# Nanobody edits at the troponin C surface

The target is troponin C, isoallergen Bla g 6.0101-like isoform X1, from *Planococcus citri*.

Target sequence: MELLSKDQIRILKRAFETLDTSKKGVISVEDLGSILDTLGQHQNDQTLKELVASVDRNGKGTLTFEELCELGVKFMGEEEEDLDKMRDELREAFRLYDREGDGYITTEVLKEILQELDPNLSYSDLEQIIEEVDADGSGTVDFDEFMEMMMG

Starting nanobody, the first template, numbered sequentially along the chain: QVQLVESGGGLVQAGDSLRLACAASGILFVLYNIGWFRQAPGKEREYIARILNLVGLTYYADSVKGRYTISRDNAKNTAYLQMNSLKPEDTANYYCAAARTSGGLLFVEGYDYWGQGTQVTVSS

Backbone model:
């Protein structure tokens, strides 16, 4: 669990809940196969059984959500690499918005950027966006705040 | 009520180009991320591309890199998928999807809203 990001846990939870239709708190070997296929990580039946057995504390050939998350560390590496690349590119995008190189952008500059991106944004829309980014009212957005806006 | 509507699908010949549009309503589009997926007959939905609307960053699956271009027009609440050098294996239903957060966008489960799909058929 601690080796997965909040987003990765959310993805696995959605997938688990979709497959645990009877709400028994477990999914089958075939259900794990479906999750892995969706993630582009198809595994044959024998490998799926071995994966389940590696974390299957109840010995029933099924997985709890916690057990699915333990396996998630093994098969979400492509998504982690994608996130790392995206974080790097968001950092570069922030540097372009931080035109003065101060390590932050002002909410006034952010409004200008938003208006350039979407001239049809209303005053109410702009205020909503600024309130989400600058919750403490500082008037500035540093990289960490920018990343929080983008990543949730 | 959030709605995503795909358009621009159709029948084309191998080597042709086609442009899909994904019109969104009911969201602050500039804050959302748009992904495109496709589903060939008998297959699961496959991630193909995404765009982060606020910053304009684009990402592509290896299967379409160099041939497809995703873009957006924030003023029109619309994302586009330009598909060039189409091949018969590109035949699929194409879906757009929207998510507020930027994590997990390689996966169907990372998206909150989905369109109904538009069919693209590429004949040899």
């Amino acid at each position: 669990m601690e080796l997965l990001s909040k987003d990765q846990i959310r993805i696995l939870k959605r997938a688990f809940e979709t497959l645990d239709t009877s709400k028994k708190g477990v999914i089958s070997v075939e259900d794990l196969g479906s999750i892995l296929d969706t993630l582009g990580q198809h595994q044959n039946d024998q490998t799926l059984k071995e994966l389940v057995a590696s974390v299957d504390r109840n010995g029933k050939g099924t997985l709890t959500f916690e057990e699915l998350c333990e396996l998630g560390v093994k098969f979400m590496g492509e998504e982690e690499e994608d996130l790392d690349k995206m974080r790097d590119e968001l950092r570069e995008a922030f540097r372009l918005y931080d035109r003065e190189g101060d390590g932050y952008i002002t909410t006034e500059v952010l409004k200008e950027i938003l208006q350039e991106l979407d001239p049809n944004l209303s005053y109410s829309d702009l205020e909503q966006i600024i309130e989400e980014v600058d919750a403490d009212g500082s008037g500035t957005v540093d990289f960490d705040e920018f990343m929080e806006m983008m990543m949730g | 009520q959030v709605q995503l509507v795909e358009s621009g699908g159709g029948l084309v010949q191998a080597g042709d180009s086609l442009r899909l549009a994904c019109a969104a309503s009911g969201i602050l589009f500039v804050l959302y991320n748009i992904g495109w997926f496709r589903q060939a007959p008998g297959k699961e939905r496959e991630y193909i591309a995404r765009i982060l609307n606020l910053v304009g960053l684009t990402y592509y699956a290896d299967s379409v890199k160099g041939r497809y271009t995703i873009s957006r027009d924030n003023a029109k609440n619309t994302a586009y998928l330009q598909m060039n050098s189409l091949k018969p294996e590109d035949t699929a239903n194409y879906y757009c999807a929207a998510a507020r957060t930027s994590g997990g966008l390689l996966f169907v489960e990372g998206y909150d809203y989905w369109g109904q799909g538009t069919q693209v058929t590429v004949s040899s």

Structures and outcomes alike are computed, not measured: each effect on binding is a call based on how a structure prediction model scored the interface.

## CDR2: the arginine at position 50

Step 1 is Arg50→Glu. In the template, Arg50 of the binder forms a salt bridge with the target's Asp82, which sits on a helix. Model output for Arg50→Glu: severely impaired predicted binding to the target. The template stays as it is. No reliable pose comes back, so there are no new contacts to read. The likely reason is charge: glutamate is negative, like Asp82, so attraction would give way to repulsion.

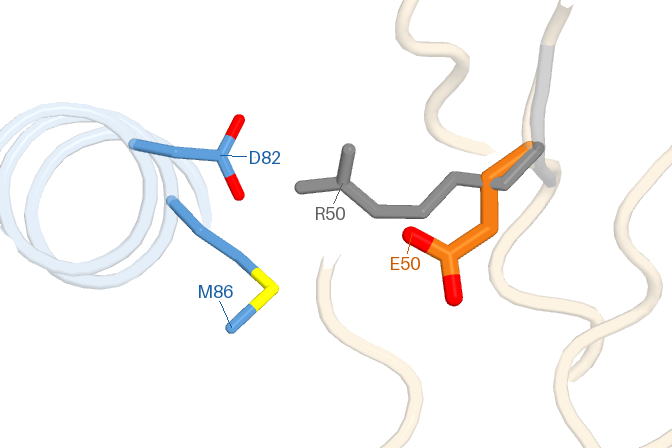
Close-up of Arg50→Glu laid onto the template's pose, near target residues Asp82 and Met86, with the old side chain gray, the new one orange and the target's residues blue. Here and below, any dashes link polar atoms that lie close in one sampled model; the text follows the consensus of the predictions, so the two can differ.

## CDR3: positions 100 to 110

Step 2 is Thr101→Ser. Thr101 packs against Met151 and Gly152 at the target's C-terminal end. Binding was evaluated for Thr101→Ser, which is predicted to help binding. The edit is carried forward, and the template now has Ser101. The serine side chain hydrogen-bonds to the target's Asp7 and to the backbone of Met151. A plausible reading is that the smaller residue lets its hydroxyl serve polar partners that the threonine does not reach.

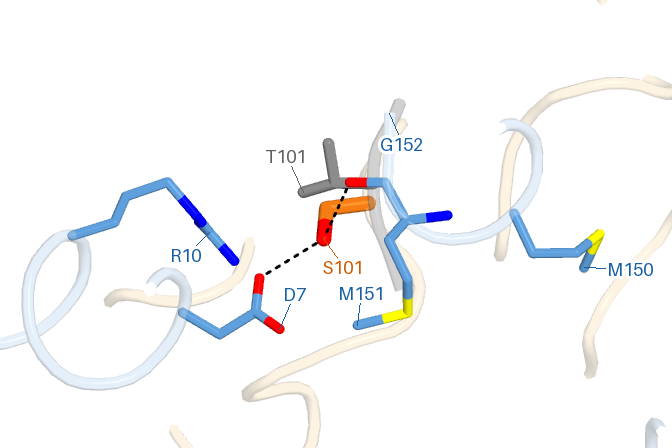
Close-up of Thr101→Ser, with target residues Asp7, Arg10, Met150, Met151 and Gly152.

Step 3 is Arg100→Asn, one position earlier in the loop. Arg100 forms a salt bridge with the target's Glu132, its side chain hydrogen-bonds to the backbone of Met149, and it packs on Gly152. If the binder is given Arg100→Asn, it will likely bind the target much worse. The template keeps Arg100. The model settles on no trustworthy pose. Asparagine is shorter and uncharged, so it cannot replace the salt bridge, which probably accounts for at least part of the loss.

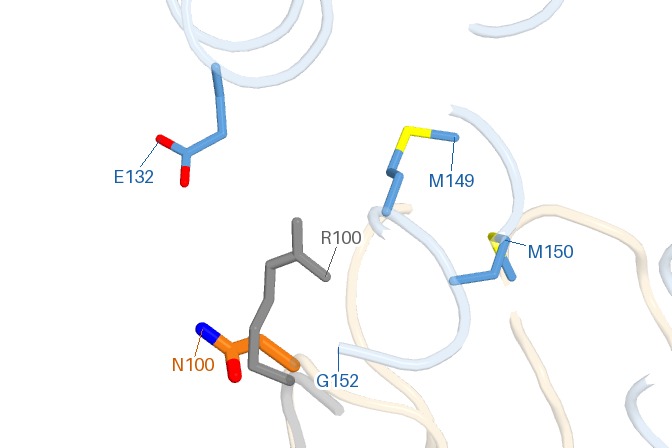
Close-up of Arg100→Asn, with target residues Glu132, Met149, Met150 and Gly152.

Step 4 combines Arg50→Gly, Arg100→Gly and Gly110→Asn. The two arginines hold the salt bridges to Asp82 and Glu132, while Gly110 only grazes the target's Arg10, Ile11 and Arg14. Model output for the three edits together: severely impaired predicted binding to the target. The template is unchanged. Again the pose is not dependable. Glycine has no side chain to carry a charge, so losing both salt bridges is the likely cause, though the share due to Asn110 cannot be separated.

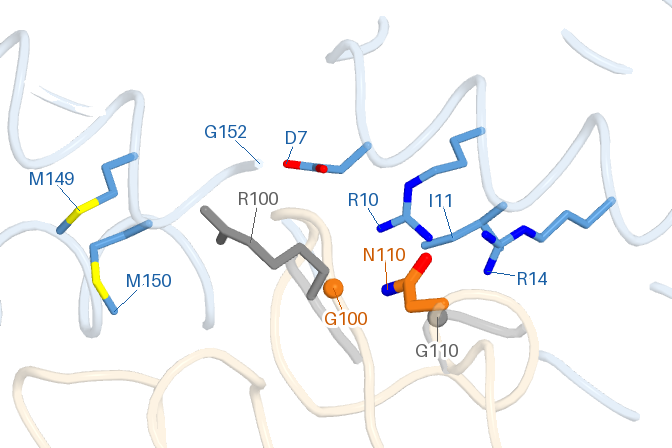
Close-up of Arg100→Gly and Gly110→Asn laid onto the template's pose, with target residues Asp7, Arg10, Ile11, Arg14, Met149, Met150 and Gly152.

Step 5 combines Arg100→Lys, Ser101→Lys and Leu106→Ile. Besides the contacts of Arg100 and Ser101 already described, the template has Leu106 packing on the target's Glu78 and Asp82. Binding was evaluated for this trio, which is predicted to hurt binding badly. None of it is kept. Lys100 retains the salt bridge with Glu132 but not the bond to Met149; Lys101 packs on Gly152 and no longer bonds to Asp7; Ile106 moves to Glu80 and Glu81. Arg50 also loses its salt bridge with Asp82. Positive charge at position 100 is evidently not enough in this combination, perhaps because so many polar contacts vanish together.

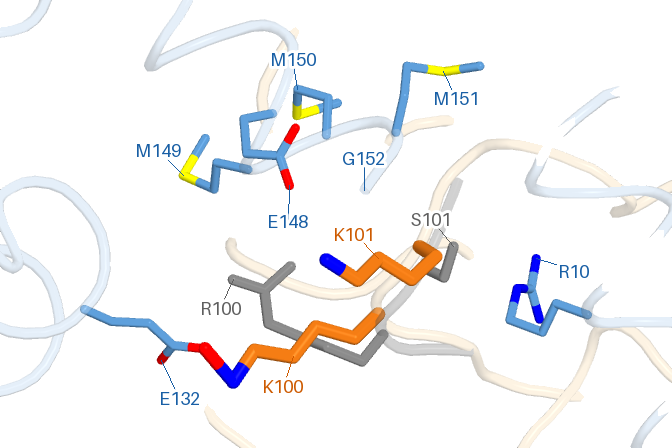
Close-up of Ser101→Lys and Arg100→Lys, with target residues Arg10, Glu132, Glu148, Met149, Met150, Met151 and Gly152.

## CDR1 and CDR2: the hydrophobic side chains

Step 6 combines Leu31→Gln, Leu52→Gly and Leu54→Ser. Leu31, in CDR1, packs on the target's Ile129. In CDR2, Leu52 packs on Met86 and Met150, and Leu54 on Phe146 and Met150. If the binder is given these three edits, it will likely bind the target much worse. The template keeps its leucines. No dependable pose emerges. Polar or missing side chains are poor partners for isoleucine, methionine and phenylalanine, which fits the result without showing which edit costs most.

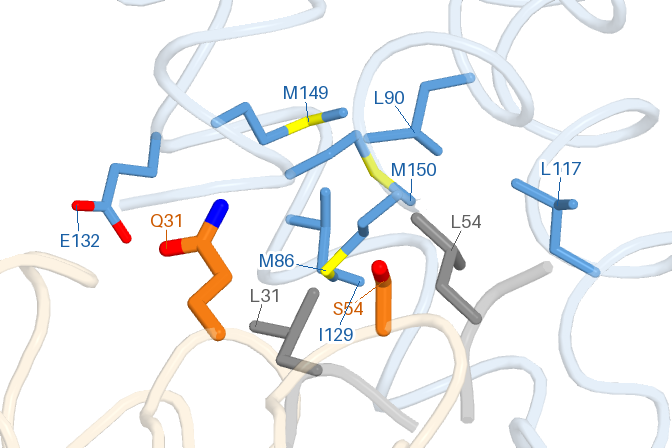
Close-up of Leu54→Ser and Leu31→Gln, with target residues Met86, Leu90, Leu117, Ile129, Glu132, Met149 and Met150.

Step 7 pairs Leu28→Tyr in CDR1 with Leu106→Arg in CDR3. Leu28 packs on the target's Asp125, and Leu106 on Glu78 and Asp82. Model output for the pair: impaired predicted binding to the target. The template stands. The new side chains look busy: Tyr28 packs on Leu121, Asp125 and Ile129 and hydrogen-bonds to Gln128, while Arg106 forms salt bridges with Glu78, Glu79 and Asp82. Yet Arg100 loses its salt bridge with Glu132, and Val30 and Tyr59 each lose a hydrophobic contact. Those losses may outweigh the gains, but the contacts do not settle it.

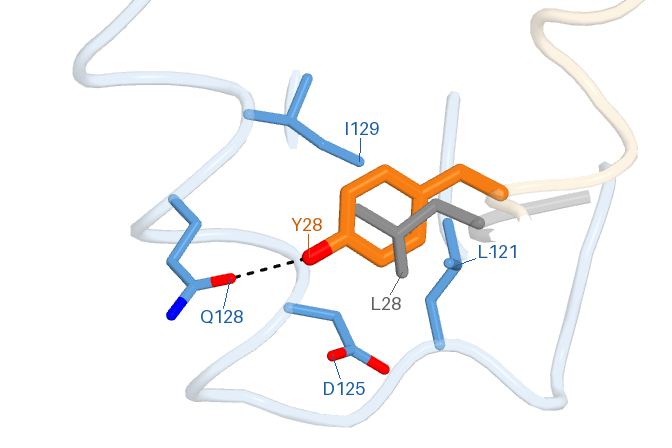
Close-up of Leu28→Tyr, with target residues Leu121, Asp125, Gln128 and Ile129.

Step 8 is Leu57→Ile, in CDR2. Leu57 packs on the target's Glu89 and Leu90. Binding was evaluated for Leu57→Ile, which is predicted to hurt binding badly. Leu57 remains in the template. The pose shifts, leaving Ile57 with only a slight touch on Met86, while Arg50 loses Asp82 and Leu31 loses Ile129. The two residues are equally greasy, so the difference probably lies in shape, since isoleucine branches closer to the backbone.

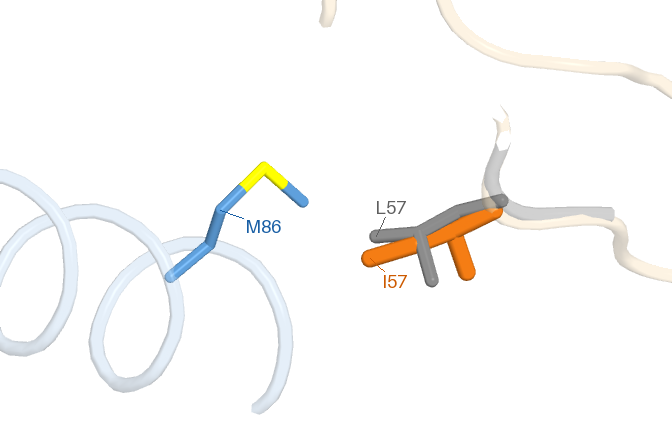
Close-up of Leu57→Ile, with the old binder laid onto the new pose, near target residue Met86.

## CDR3 and its neighbours: positions 101 to 103, 28, 50 and 55

Step 9 pairs Ser101→Leu with Gly103→Asn. Ser101 hydrogen-bonds to Asp7 and the backbone of Met151, and the backbone of Gly103 bonds to the target's Arg10. If the binder is given both edits, it will likely bind the target much worse. The template is retained. Leu101 packs on Met149 and Met150, but Asn103 makes only faint contact with Arg14 and Met151, and Arg50 again loses its salt bridge. Leucine cannot hydrogen-bond through its side chain, so the lost polar contacts are a likely factor.

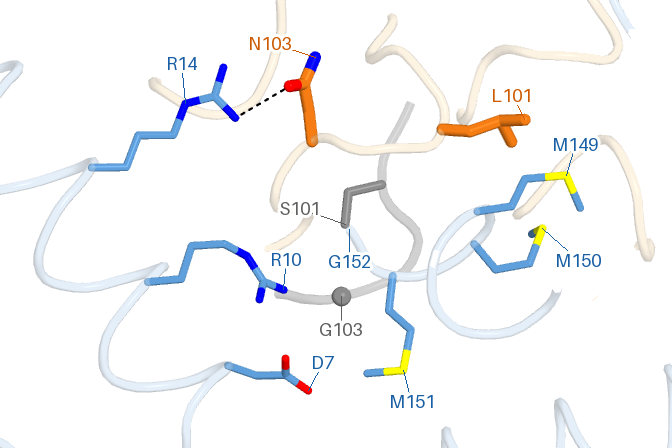
Close-up of Ser101→Leu and Gly103→Asn, with target residues Asp7, Arg10, Arg14, Met149, Met150, Met151 and Gly152.

Step 10 combines Leu28→Glu, Arg50→Asn and Val55→Thr. Leu28 packs on Asp125, Arg50 holds Asp82, and Val55 packs on the target's Leu90 and Ala93. Model output for the combination: severely impaired predicted binding to the target. The template does not change. The pose is unreliable. Charge offers a likely reason: Glu28 would bring a negative group near Asp125, and Asn50 cannot form the salt bridge. The effect of Thr55 is hidden among them.

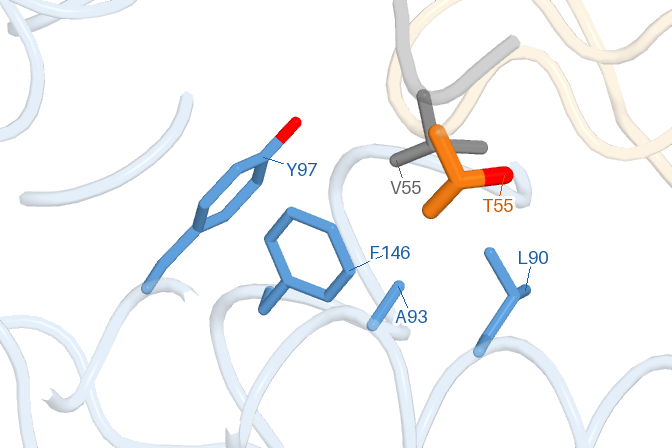
Close-up of Val55→Thr laid onto the template's pose, with target residues Leu90, Ala93, Tyr97 and Phe146.

Step 11 pairs Ser101→Pro with Ser102→Gln. Ser102 packs on Met86 and hydrogen-bonds to the backbone of Met150 through both its own backbone and its side chain. Binding was evaluated for the pair, which is predicted to hurt binding badly. Both serines stay in the template. No steady pose is found. Proline lacks the hydroxyl that Ser101 uses, and glutamine is much bulkier than serine, so either change could contribute.

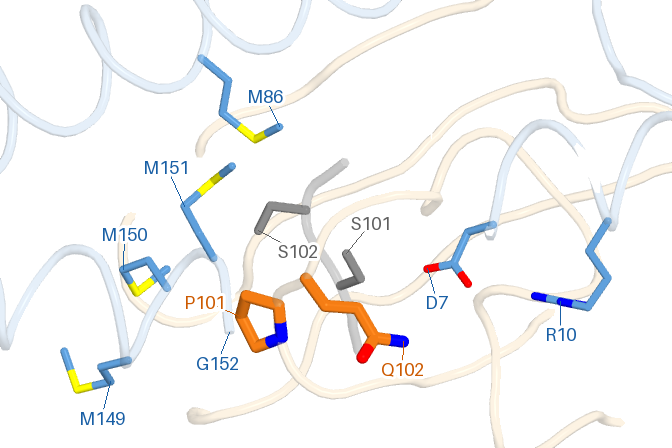
Close-up of Ser101→Pro and Ser102→Gln, with target residues Asp7, Arg10, Met86, Met149, Met150, Met151 and Gly152.

## CDR2 and CDR1: positions 50 to 59, and 28

Step 12 pairs Leu54→Phe with Tyr59→Leu. Leu54 packs on Phe146 and Met150; Tyr59 packs on Met86 and Glu89 and hydrogen-bonds to Glu89. If the binder is given both edits, it will likely bind the target better. Both enter the template. The pose shifts: Phe54 packs on the target's Leu114, Leu117 and Met150, and Leu59 on Glu78 and Glu79. The larger aromatic ring at position 54 probably suits this hydrophobic patch, but the pair was not split, so the credit is shared.

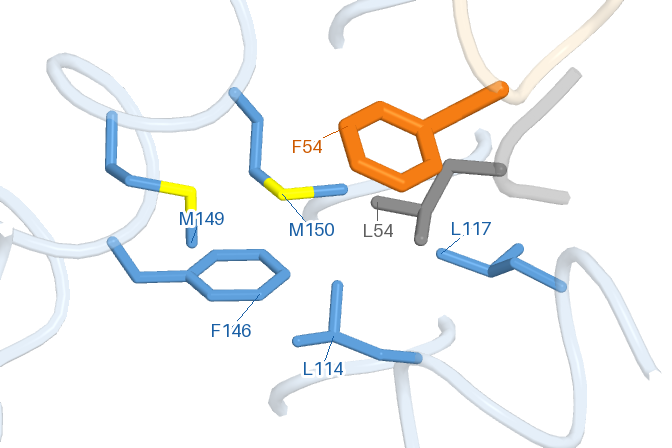
Close-up of Leu54→Phe, with target residues Leu114, Leu117, Phe146, Met149 and Met150.

Step 13 is Arg50→Gln. Arg50 still packs on Asp82 and forms a salt bridge with it in the new pose. Model output for Arg50→Gln: severely impaired predicted binding to the target. Arg50 stays. Gln50 finds no stable partner, and the binder's Lys65 loses its salt bridge with Glu78. Glutamine is polar but neutral, which suggests that position 50 needs the positive charge itself.

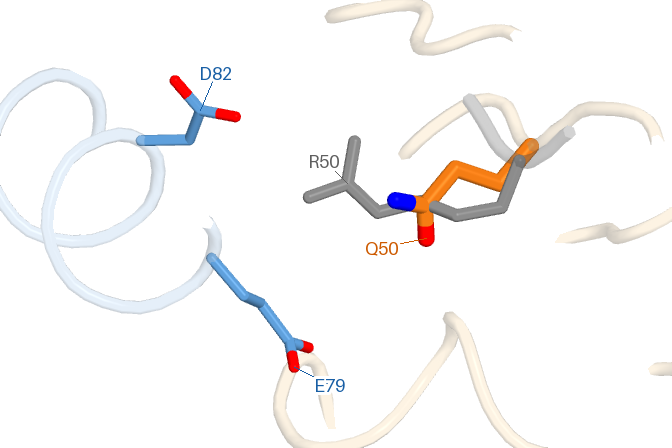
Close-up of Arg50→Gln, with target residues Glu79 and Asp82.

Step 14 combines Leu28→Ile, Val55→Pro and Leu57→Tyr. Leu28 packs on Asp125, Gln128 and Ile129, Val55 on Met86 and Glu89, and Leu57 on Asp82 and Lys85. Binding was evaluated for the three edits, which are predicted to help binding. All three join the template. Ile28 keeps the same partners, Pro55 keeps only Glu89, and Tyr57 adds Met86 to Asp82 and Lys85. The broader reach of the tyrosine ring may help, though no single edit can claim the gain.

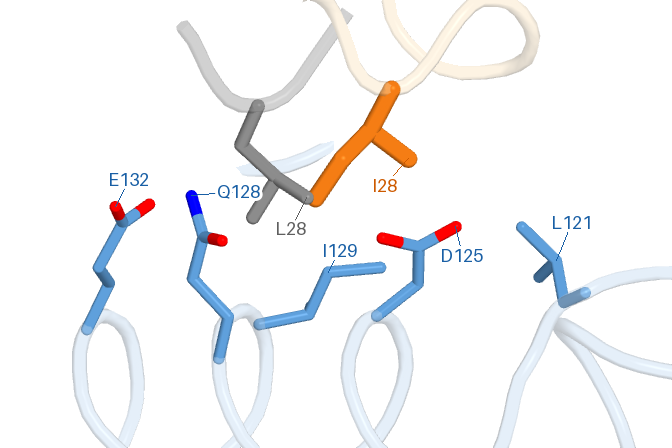
Close-up of Leu28→Ile, with target residues Leu121, Asp125, Gln128, Ile129 and Glu132.

Step 15 is Leu52→Lys. Leu52 packs on the target's Met86. If the binder is given Leu52→Lys, it will likely bind the target much worse. The template keeps Leu52. Lys52 has just a marginal contact with Leu83, and Ile28 loses Asp125 and Ile129. A charged side chain is a poor substitute for leucine beside methionine, which is the likely problem.

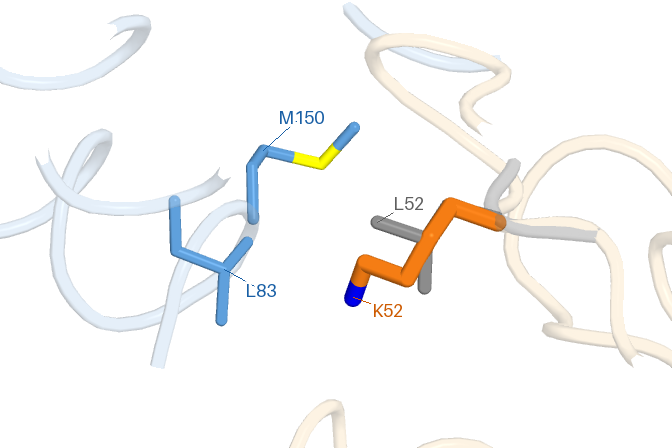
Close-up of Leu52→Lys, with the old binder laid onto the new pose, near target residues Leu83 and Met150.

Step 16 is Pro55→Thr. Pro55 packs on Glu89. Model output for Pro55→Thr: impaired predicted binding to the target. Pro55 is kept. Thr55 packs on Met86 instead, and Tyr57 gains a hydrogen bond to Glu89, but Ile28 loses Asp125 and Ile129 and Val30 loses Leu117. With contacts both won and lost, the picture does not clearly explain the drop.

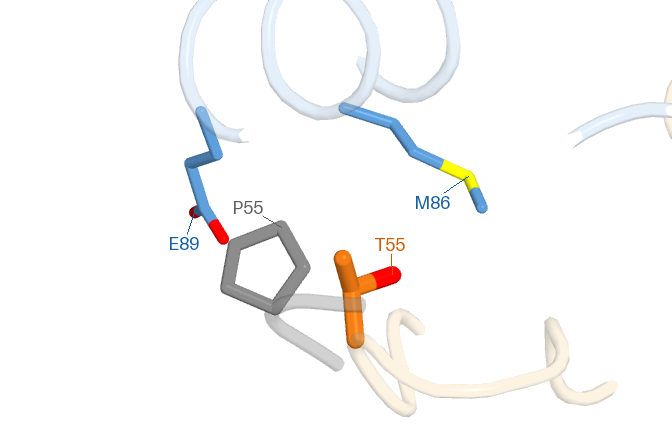
Close-up of Pro55→Thr, with target residues Met86 and Glu89.

## The whole interface

The best design overall is the template from step 14, predicted to bind far better than the starting nanobody. It carries Leu28→Ile, Leu54→Phe, Val55→Pro, Leu57→Tyr, Tyr59→Leu and Thr101→Ser.

Final sequence: QVQLVESGGGLVQAGDSLRLACAASGIIFVLYNIGWFRQAPGKEREYIARILNFPGYTLYADSVKGRYTISRDNAKNTAYLQMNSLKPEDTANYYCAAARSSGGLLFVEGYDYWGQGTQVTVSS

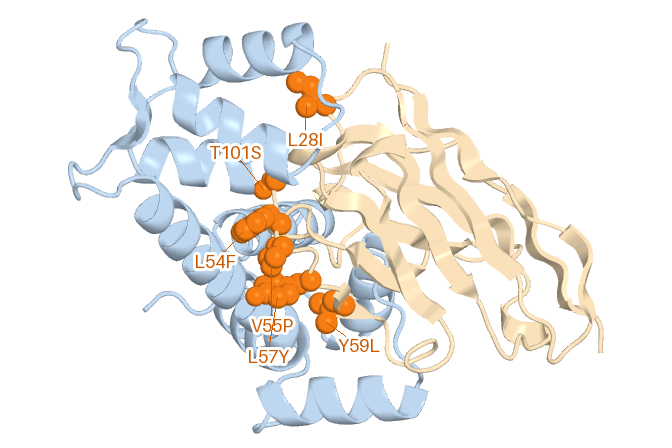
The whole final complex, with the target pale blue, the binder pale orange and the side chains that differ from the start shown as orange spheres.

## What this target wants from a binder

The predictions favor a positive anchor at position 50, facing the target's Asp82. Glutamate and glutamine each fail there alone, and glycine and asparagine fail in combinations; lysine is untested. Arg100 also looks important: asparagine alone is costly, and lysine fares badly alongside other edits.

Around these charges, the target's methionines, leucines and Ile129 call for hydrophobic side chains. Leu52 should stay hydrophobic, since lysine alone is predicted to be very harmful. Phenylalanine at position 54 and isoleucine at 28 belong to favorable combinations, so their separate worth is unproven. Position 57 is sensitive to shape: isoleucine hurts in the earlier pose, while tyrosine appears in a favorable trio. At position 55, proline is preferred to threonine in the final setting.

At position 101, a small hydroxyl residue suits Asp7 and the backbone of Met151, and serine is predicted to beat threonine. Lysine, leucine and proline there all appear in losing combinations, so bulk or a missing hydroxyl is best avoided, with some doubt about each one's share. Finally, new contacts alone are a weak guide: the Tyr28 and Arg106 pair gains several and is still predicted to bind worse.